The target is a crossover junction endodeoxyribonuclease, or possibly one domain of it: MDNPTQKKSLLIGVDPDTEASGWAVVNLNDRTIHLDTMPFLSVLDQLNFFETLCSLHKLRGEKECAYRFVLEDVWSISHNWHAKRSDSINVAAKKGYHLGRCAMVGELLRDAIQEKEFPIICQKPLLKHWRGQGGKISHYEILEVCRHHNLTLPKSKLARTNQEERDALLLAIHHIATPTKLFDK

The starting design is a 63-residue minibinder: MKEEEIEEKLREIIEMLEKGKVTAFLAVEGAEFLLDNAENPEIREFAEEFLKKLPKYLKRKSR

Predicted structure:
């Protein structure tokens, strides 16, 4: 039976990207999902909105909001360039430039979430063993994963999801059972 | 006074909703929060009108 005073518990997966970061919200209370992609400044707008909601709950003396973030750690791999031995100098330099930009977006998102004191786990990239392009998870596969975890996608996403959304959702799903104490303050 | 600070933050939510700065999910969460928690009828009317413009599948199921 539902408990009307049960605190809201959201698990937010974020896949950093220079153009459009993946954003996945898993509501652990009703097991629904919301997916989107958005540029960096739009992610900051979501963080500000969450902060305002948390402030209101505190001011009204209401139940604690449990917003926990799972952010893909794209900055630790900057030591291991993905340049191949066969790459030209120009190709290797371009790959390094793109990796650096992505790492900076990830670091800035991490810093922003931590500054607002939201709990966070910085998750190393998950294994790419799926049937999609480059071993990434396909739309069909994410539907199966959601079914396995008893999670409901919004109707607008049943026919199609984009890759950034799926990657962000996997980050969140990876930590569904992770105790809150393992998230950083 | 805490009541004045609460109204300021509620109006901040309204501003973000009007500017389209939040995802559809948070827009519904914010508008429903306004409807459930604002005593100011102007704010409640805004929230009701905002929710009427959104697709049904985004809203909480009614009680």
């Amino acid at each position: 039976m539902d408990n009307p005073t049960q605190k809201k518990s959201l698990l937010i997966g974020v896949d950093p990207d220079t153009e459009a970061s993946g954003w996945a919200v898993v509501n652990l209370n009703d097991r629904t999902i919301h997916l989107d992609t958005m540029p960096f400044l739009s992610v900051l707008d979501q963080l500000n909105f969450f902060e305002t909601l948390c402030s209101l709950h505190k001011l009204r003396g209401e139940k604690e909001c449990a917003y926990r973030f799972v952010l893909e750690d794209v900055w630790s791999i900057s030591h291991n360039w993905h340049a191949k031995r066969s790459d030209s100098i120009n190709v290797a330099a371009k790959k390094g430039y793109h990796l650096g930009r992505c790492a900076m977006v990830g670091e800035l998102l991490r810093d922003a979430i931590q500054e607002k004191e939201f709990p966070i786990i910085c998750q190393k990239p998950l294994l790419k063993h799926w049937r999609g392009q480059g071993g990434k998870i396909s739309h069909y596969e994410i539907l199966e994963v959601c079914r396995h975890h008893n999670l409901t996608l919004p109707k607008s996403k049943l026919a199609r999801t984009n890759q950034e959304e799926r990657d962000a959702l996997l980050l969140a799903i990876h930590h569904i059972a992770t105790p809150t104490k393992l998230f950083d303050k | 006074m805490k009541e004045e600070e609460i109204e300021e933050k509620l109006r901040e939510i309204i501003e973000m909703l009007e500017k389209g700065k939040v995802t559809a999910f948070l827009a519904v969460e914010g508008a429903e929060f306004l409807l459930d928690n604002a005593e100011n009828p102007e704010i409640r009317e805004f929230a009701e009108e905002f929710l009427k413009k959104l697709p049904k599948y985004l809203k909480r199921k009614s009680r």

The site centres on a target helix running through Asp45 to Arg60. Its exposed face carries Phe49, Phe50, Leu53, Leu56 and Leu59, with polar Gln46 near one end, while neighbouring strands contribute Lys8, Val25 and His34. The binder meets this surface with its first two helices and the loop between them.

All structures and outcomes here are computed, by predicting each complex and scoring its interface, and none is measured. Each mutant is built from and compared with the incumbent, the top-scoring design up to that point.

## Mutant 1: K19Q and Y57E

The binder's Lys19 sits in helix 1 and its Tyr57 in a loop near the C-terminus. Neither keeps up a contact with the target.

The mutant scores far above the starting design and becomes the incumbent, with both mutations carried forward. Gln19 and Glu57 also stay clear of the target, so contacts do not explain the gain. The pair makes the binder more negative, which might matter, but the credit cannot be divided.

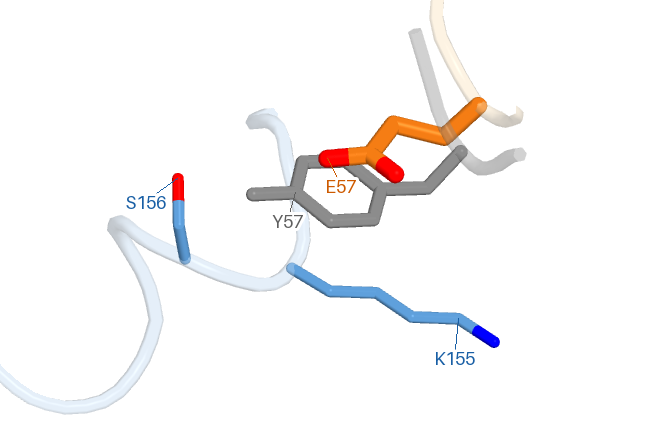
Y57E near the target's Lys155 and Ser156, with the old side chain in gray, the new one in orange and target residues in blue. Only one of the repeated predictions is pictured each time, with dashes for its possible hydrogen bonds; the discussion ignores those that don't recur across predictions.

## Mutant 2: I13S and F33M

Ile13, in binder helix 1, rests against the target's Phe49, Thr52 and Leu56. Phe33, in helix 2, covers the target's Leu53, Leu56 and His57.

By the score, this pair is inferior to the incumbent. Met33 keeps the partners that phenylalanine had, but Ser13 only grazes Phe49 and Thr52 and no longer reaches Leu56. A small polar group probably leaves this hydrophobic patch poorly covered, though the methionine may share the blame.

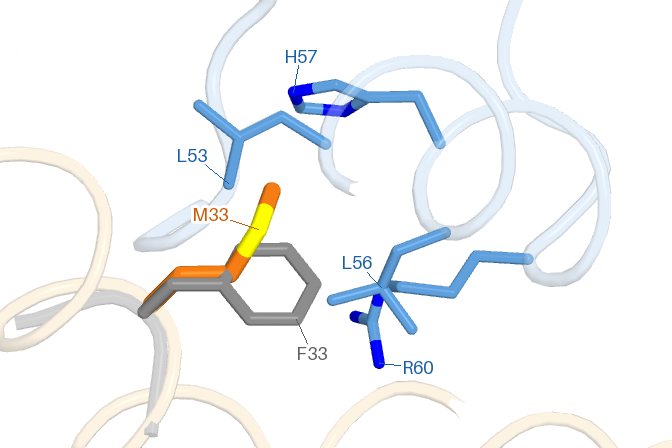
F33M beside the target's Leu53, Leu56, His57 and Arg60.

## Mutant 3: K21A and N37Q

In the binder's connecting loop, Lys21 leans on the target's Asp45 and makes a backbone hydrogen bond to Gln46. Asn37, in helix 2, touches and hydrogen-bonds to the target's Arg60.

The score falls far below the incumbent's, and the prediction cannot place the binder reliably. Alanine removes a positive charge near Asp45, while glutamine's extra carbon may misplace the amide that meets Arg60. Either could weaken a polar anchor at one end of the site.

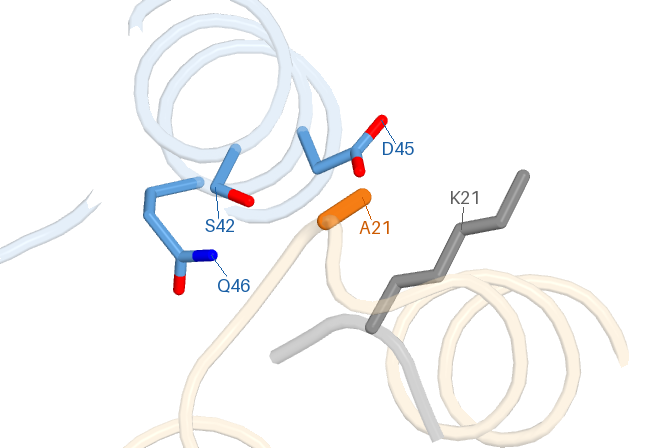
K21A, overlaid on the earlier design's pose, with the target's Ser42, Asp45 and Gln46.

## Mutant 4: V22Y and F50I

The binder's loop residue Val22 touches the target's Phe49. The binder's own Phe50, in helix 3, has no lasting contact with the target.

This mutant scores below the incumbent. Tyr22 still meets Phe49 and Ile50 stays off the interface, but the backbone hydrogen bond from Lys21 to the target's Gln46 disappears. The bulky ring may nudge the loop, or the helix 3 mutation may alter the binder's internal packing.

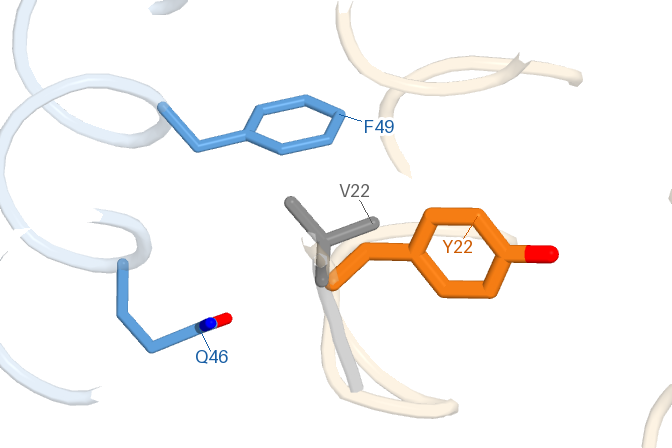
V22Y with the target's Gln46 and Phe49.

## Mutant 5: K9F and L26S

Lys9, in binder helix 1, lies along the target's Thr52, Ser55 and Leu56. Leu26, in helix 2, nestles against the target's Gln46, Phe49 and Phe50.

The result is inferior by the score. Phe9 trades Thr52 for Leu59. Ser26 hydrogen-bonds to Gln46 and still touches Phe49, but gives up Phe50, and the binder's Lys21 loses its backbone bond. Reduced hydrophobic cover on the target's aromatic rings is a plausible cause, although the two mutations are not separated.

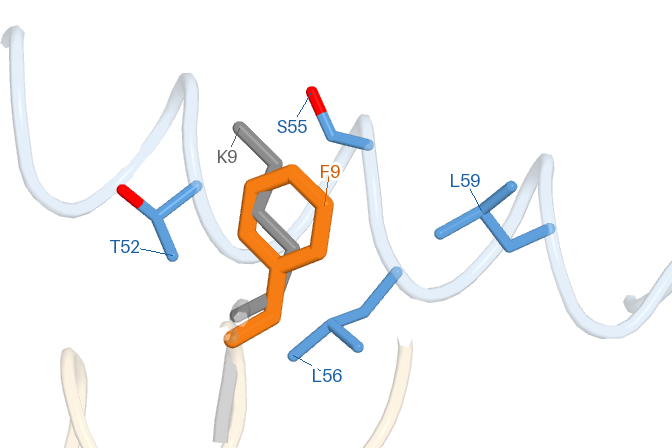
K9F among the target's Thr52, Ser55, Leu56 and Leu59.

## Mutant 6: E15K

Glu15 is in binder helix 1 and makes no regular contact with the target.

Reversing its charge lifts the score above the incumbent's, so E15K is kept. Lys15 does not engage the target either, but the binder's Glu12, a turn away, now touches the target's Thr52. The effect looks indirect: removing repulsion between neighbouring glutamates could help the helix settle. It also shows that a more negative binder is not always favored.

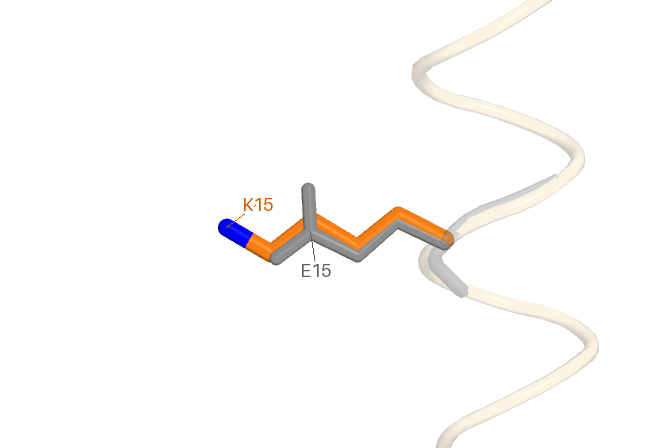
E15K, with no target residue near enough to be drawn.

## Mutant 7: L17E and S62H

Leu17, late in binder helix 1, touches the target's Phe49. Ser62, in the binder's tail, has no consistent partner on the target.

The mutant is far inferior by the score, and no dependable binding arrangement emerges. L17E is the likelier culprit, since a carboxylate is costly to bury against an aromatic ring, but a contribution from S62H cannot be excluded.

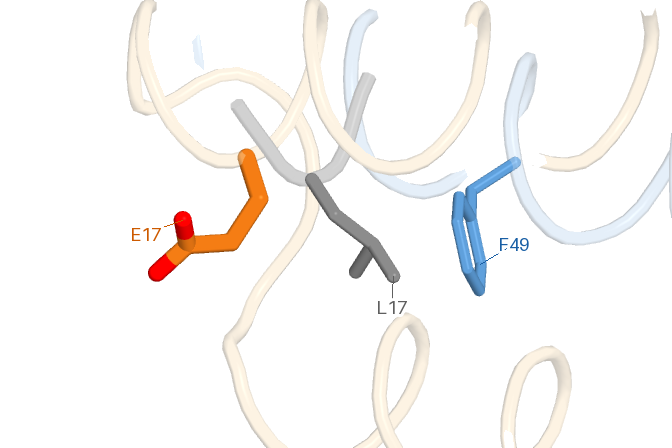
L17E, overlaid on the earlier design's pose, next to the target's Phe49.

## Mutant 8: L17M

The binder's Leu17, which rests on the target's Phe49, changes alone this time and stays hydrophobic.

Methionine scores below leucine. Met17 only brushes Phe49, and the binder's Ile13 loses the target's Leu56. A new salt bridge from the binder's Glu32 to the target's Lys8 is not enough to compensate. Shape seems to matter as well as hydrophobicity, with branched leucine fitting better than a flexible, unbranched chain.

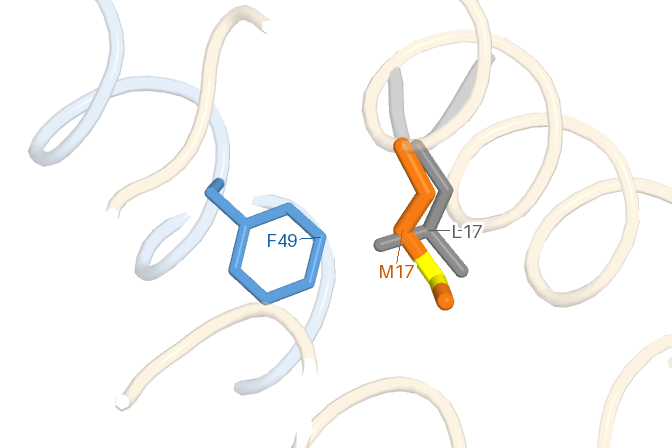
L17M next to the target's Phe49.

## Mutant 9: L10I and L26K

Leu10, in binder helix 1, contacts the target's Leu56. The binder's Leu26 sits against the target's Gln46, Phe49 and Phe50.

Together the mutations score far below the incumbent and leave the binder's placement uncertain. Lysine would bring a charge into a largely aromatic pocket, which is probably the greater disruption. Isoleucine's branch close to the backbone could also disturb the fit at position 10.

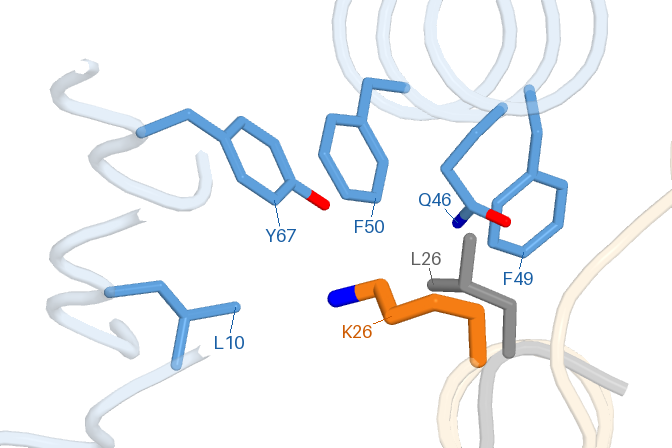
L26K with the target's Leu10, Gln46, Phe49, Phe50 and Tyr67.

## Mutant 10: E12I and G30L

The binder's Glu12 touches the target's Thr52, while Gly30, in helix 2, makes only glancing contact with the target's Phe49.

This combination proves far inferior by the score. Ile12 hardly reaches Thr52. Leu30 does press against Phe49, but the binder's Leu17 loses its contact with that ring. Glycine may leave room that the surrounding side chains need, so that filling it displaces them, though E12I could also contribute.

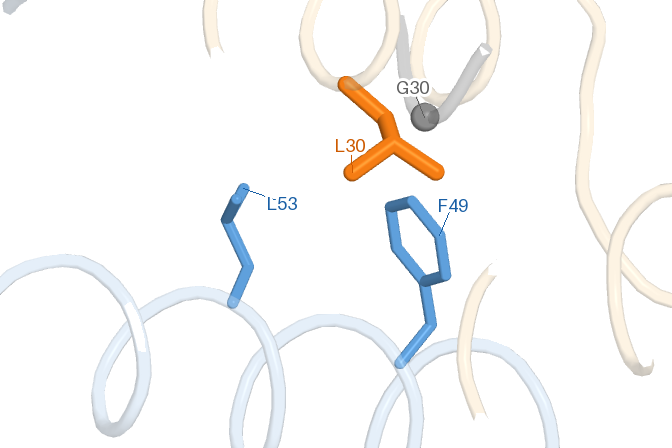
G30L with the target's Phe49 and Leu53.

## Mutant 11: I6V

Near the start of binder helix 1, Ile6 contacts the target's Leu59 and Arg60.

The valine mutant scores above the incumbent and replaces it. Val6 keeps Leu59 and lets go of Arg60, while the binder's Lys9 now reaches Leu59 too. Trimming one carbon may let this end of the helix sit a little more comfortably.

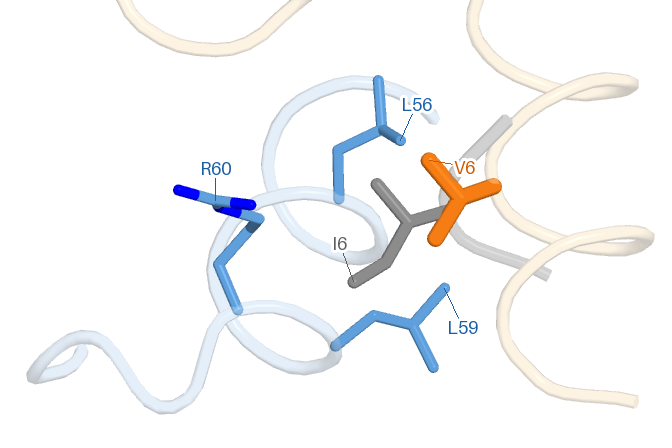
I6V with the target's Leu56, Leu59 and Arg60.

## Mutant 12: F33V

The ring of the binder's Phe33 spans the target's Leu53, Leu56 and His57.

With valine there, the score drops far below the incumbent's, and the model finds no convincing way to seat the binder. This single mutation shows how much the prediction depends on position 33. Valine is probably too short to cover the same surface, and it is also less comfortable in a helix.

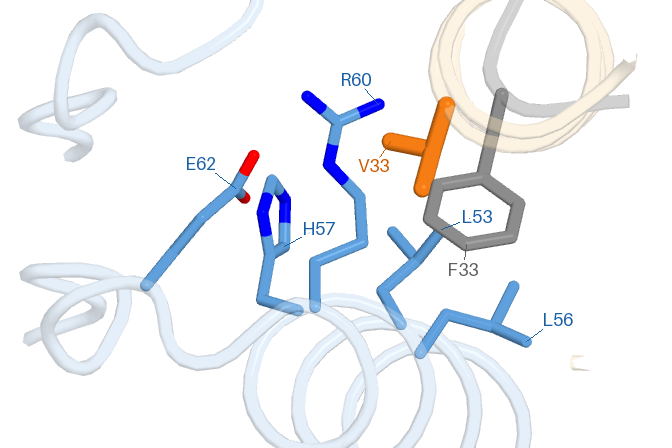
F33V with the target's Leu53, Leu56, His57, Arg60 and Glu62.

## Mutant 13: V28A and F33V

The same mutation of the binder's Phe33, over the target's Leu53, Leu56 and His57, is paired with one at Val28, a helix 2 residue that stays off the target.

Again the mutant is far inferior by the score. Ala28 makes no contact, while Val33 touches Leu56, His57 and Arg60 but misses Leu53. The binder's Glu5 and Val6 lose the target's Leu59, and the binder's own Arg60 comes near the like-charged Lys8 of the target. The binder appears to shift around the missing ring, and V28A does not rescue it.

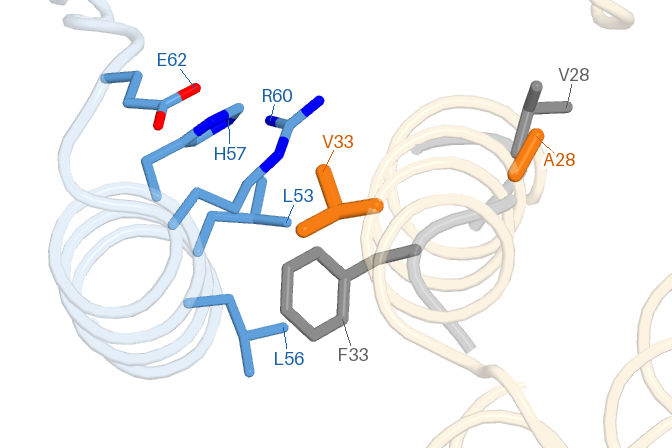
F33V, in the mutant that also carries V28A, with the target's Leu53, Leu56, His57, Arg60 and Glu62.

## Mutant 14: V6I and D36E

The binder's Val6, against the target's Leu59, returns to isoleucine. Asp36, in helix 2, only skims the target's Met1.

This mutant ends up scoring below the incumbent. Ile6 holds Leu59, but the binder's Lys9 loses it, and Glu36 merely skims the target's Thr5 instead. The binder's Arg60 again approaches the target's Lys8. Undoing I6V could account for the decline, so the effect of D36E is unclear.

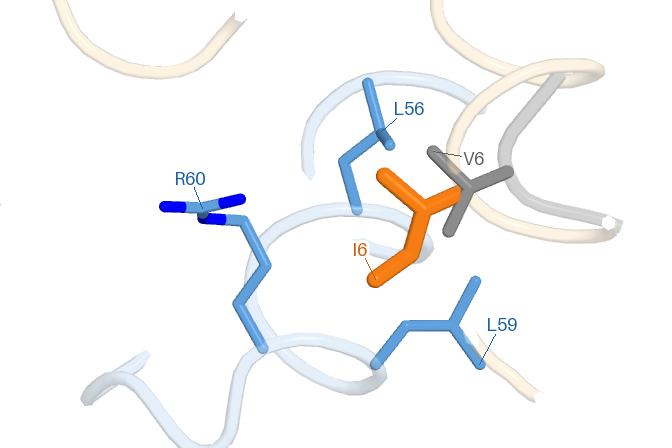
V6I, made together with D36E, beside the target's Leu56, Leu59 and Arg60.

## Mutant 15: V6I and A27Q

The binder's Val6, which touches the target's Leu59, again reverts. Its companion is a mutation of Ala27, a helix 2 residue with no sustained target contact.

The pair is superior by the score and becomes the incumbent. Ile6 touches Leu59 and Gln27 stays off the target. The binder's Lys9 loses Leu59, while its Val22 gains the target's Gln46. Since this design differs from mutant 6 only by A27Q and outscores it, the glutamine earns the credit. It may help position the nearby loop, but its own contacts offer no explanation.

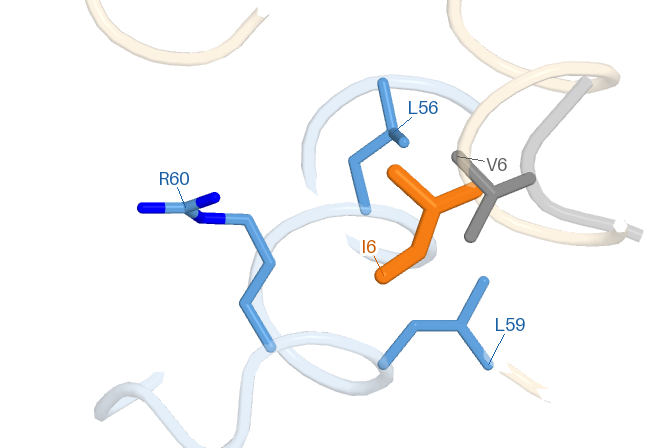
V6I, made together with A27Q, beside the target's Leu56, Leu59 and Arg60.

## Mutant 16: L26N

The binder's Leu26, against the target's Gln46, Phe49 and Phe50, is replaced on its own by a polar residue of similar size.

Asparagine scores far below leucine. Asn26 hydrogen-bonds to Gln46 and still touches both rings, but the binder's Leu17 loses Phe49 and its Val22 loses Gln46. As the serine and lysine mutants also suggest, this pocket seems to need a nonpolar side chain, and an added hydrogen bond does not repay its loss.

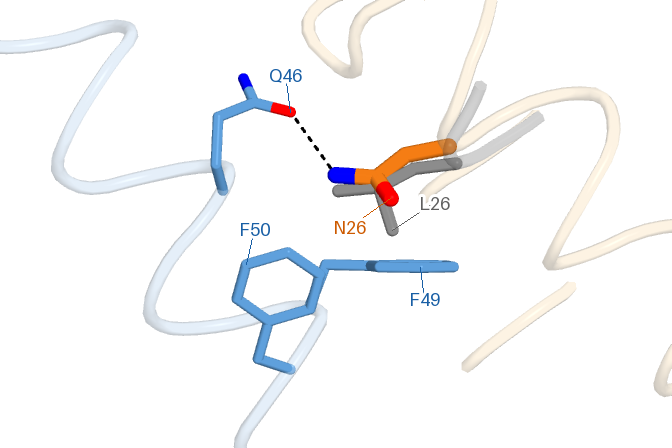
L26N with the target's Gln46, Phe49 and Phe50.

## What the target wants

The best design overall is mutant 15: MKEEEIEEKLREIIKMLEQGKVTAFLQVEGAEFLLDNAENPEIREFAEEFLKKLPKELKRKSR

It carries E15K, K19Q, A27Q and Y57E, scores far above the start and has a confidently predicted interface. None of these mutations touches the target consistently, so their benefit is presumably indirect.

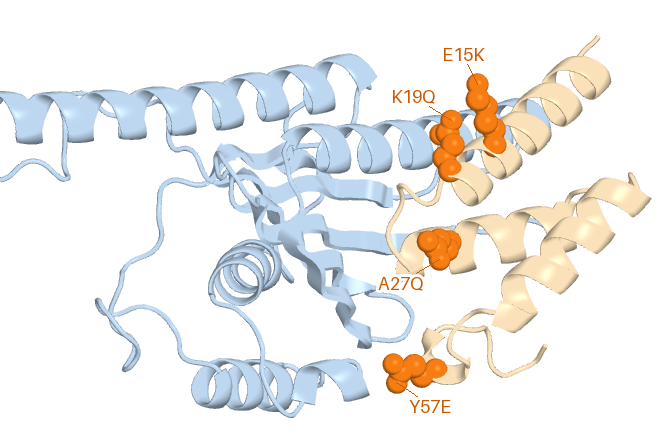
The final complex, with the target in pale blue, the binder in pale orange and the side chains that differ from the start as orange spheres.

The predictions favor hydrophobic cover along the target helix. On the binder, the clearest cases are leucine at 26 against the target's Phe49 and Phe50, leucine at 17 against Phe49, and a large side chain like Phe33 over Leu53, Leu56 and His57. Ile13 and Leu10 complete that surface, though they were changed only in pairs. Position 6 accepts isoleucine or valine against the target's Leu59, with valine ahead in the direct comparison.

Polar contacts frame this core in the favored model. The backbones of the binder's Lys21 and Thr23 hydrogen-bond to the target's Gln46, its Asn37 hydrogen-bonds to Arg60, and its Glu29 forms a salt bridge with Lys8.

The predictions disfavor polar or charged side chains facing the target's aromatic rings, and shrinking position 33 to valine. More tentatively, they argue against extra bulk at binder positions 22 and 30, and against changing Lys21 and Asn37 together.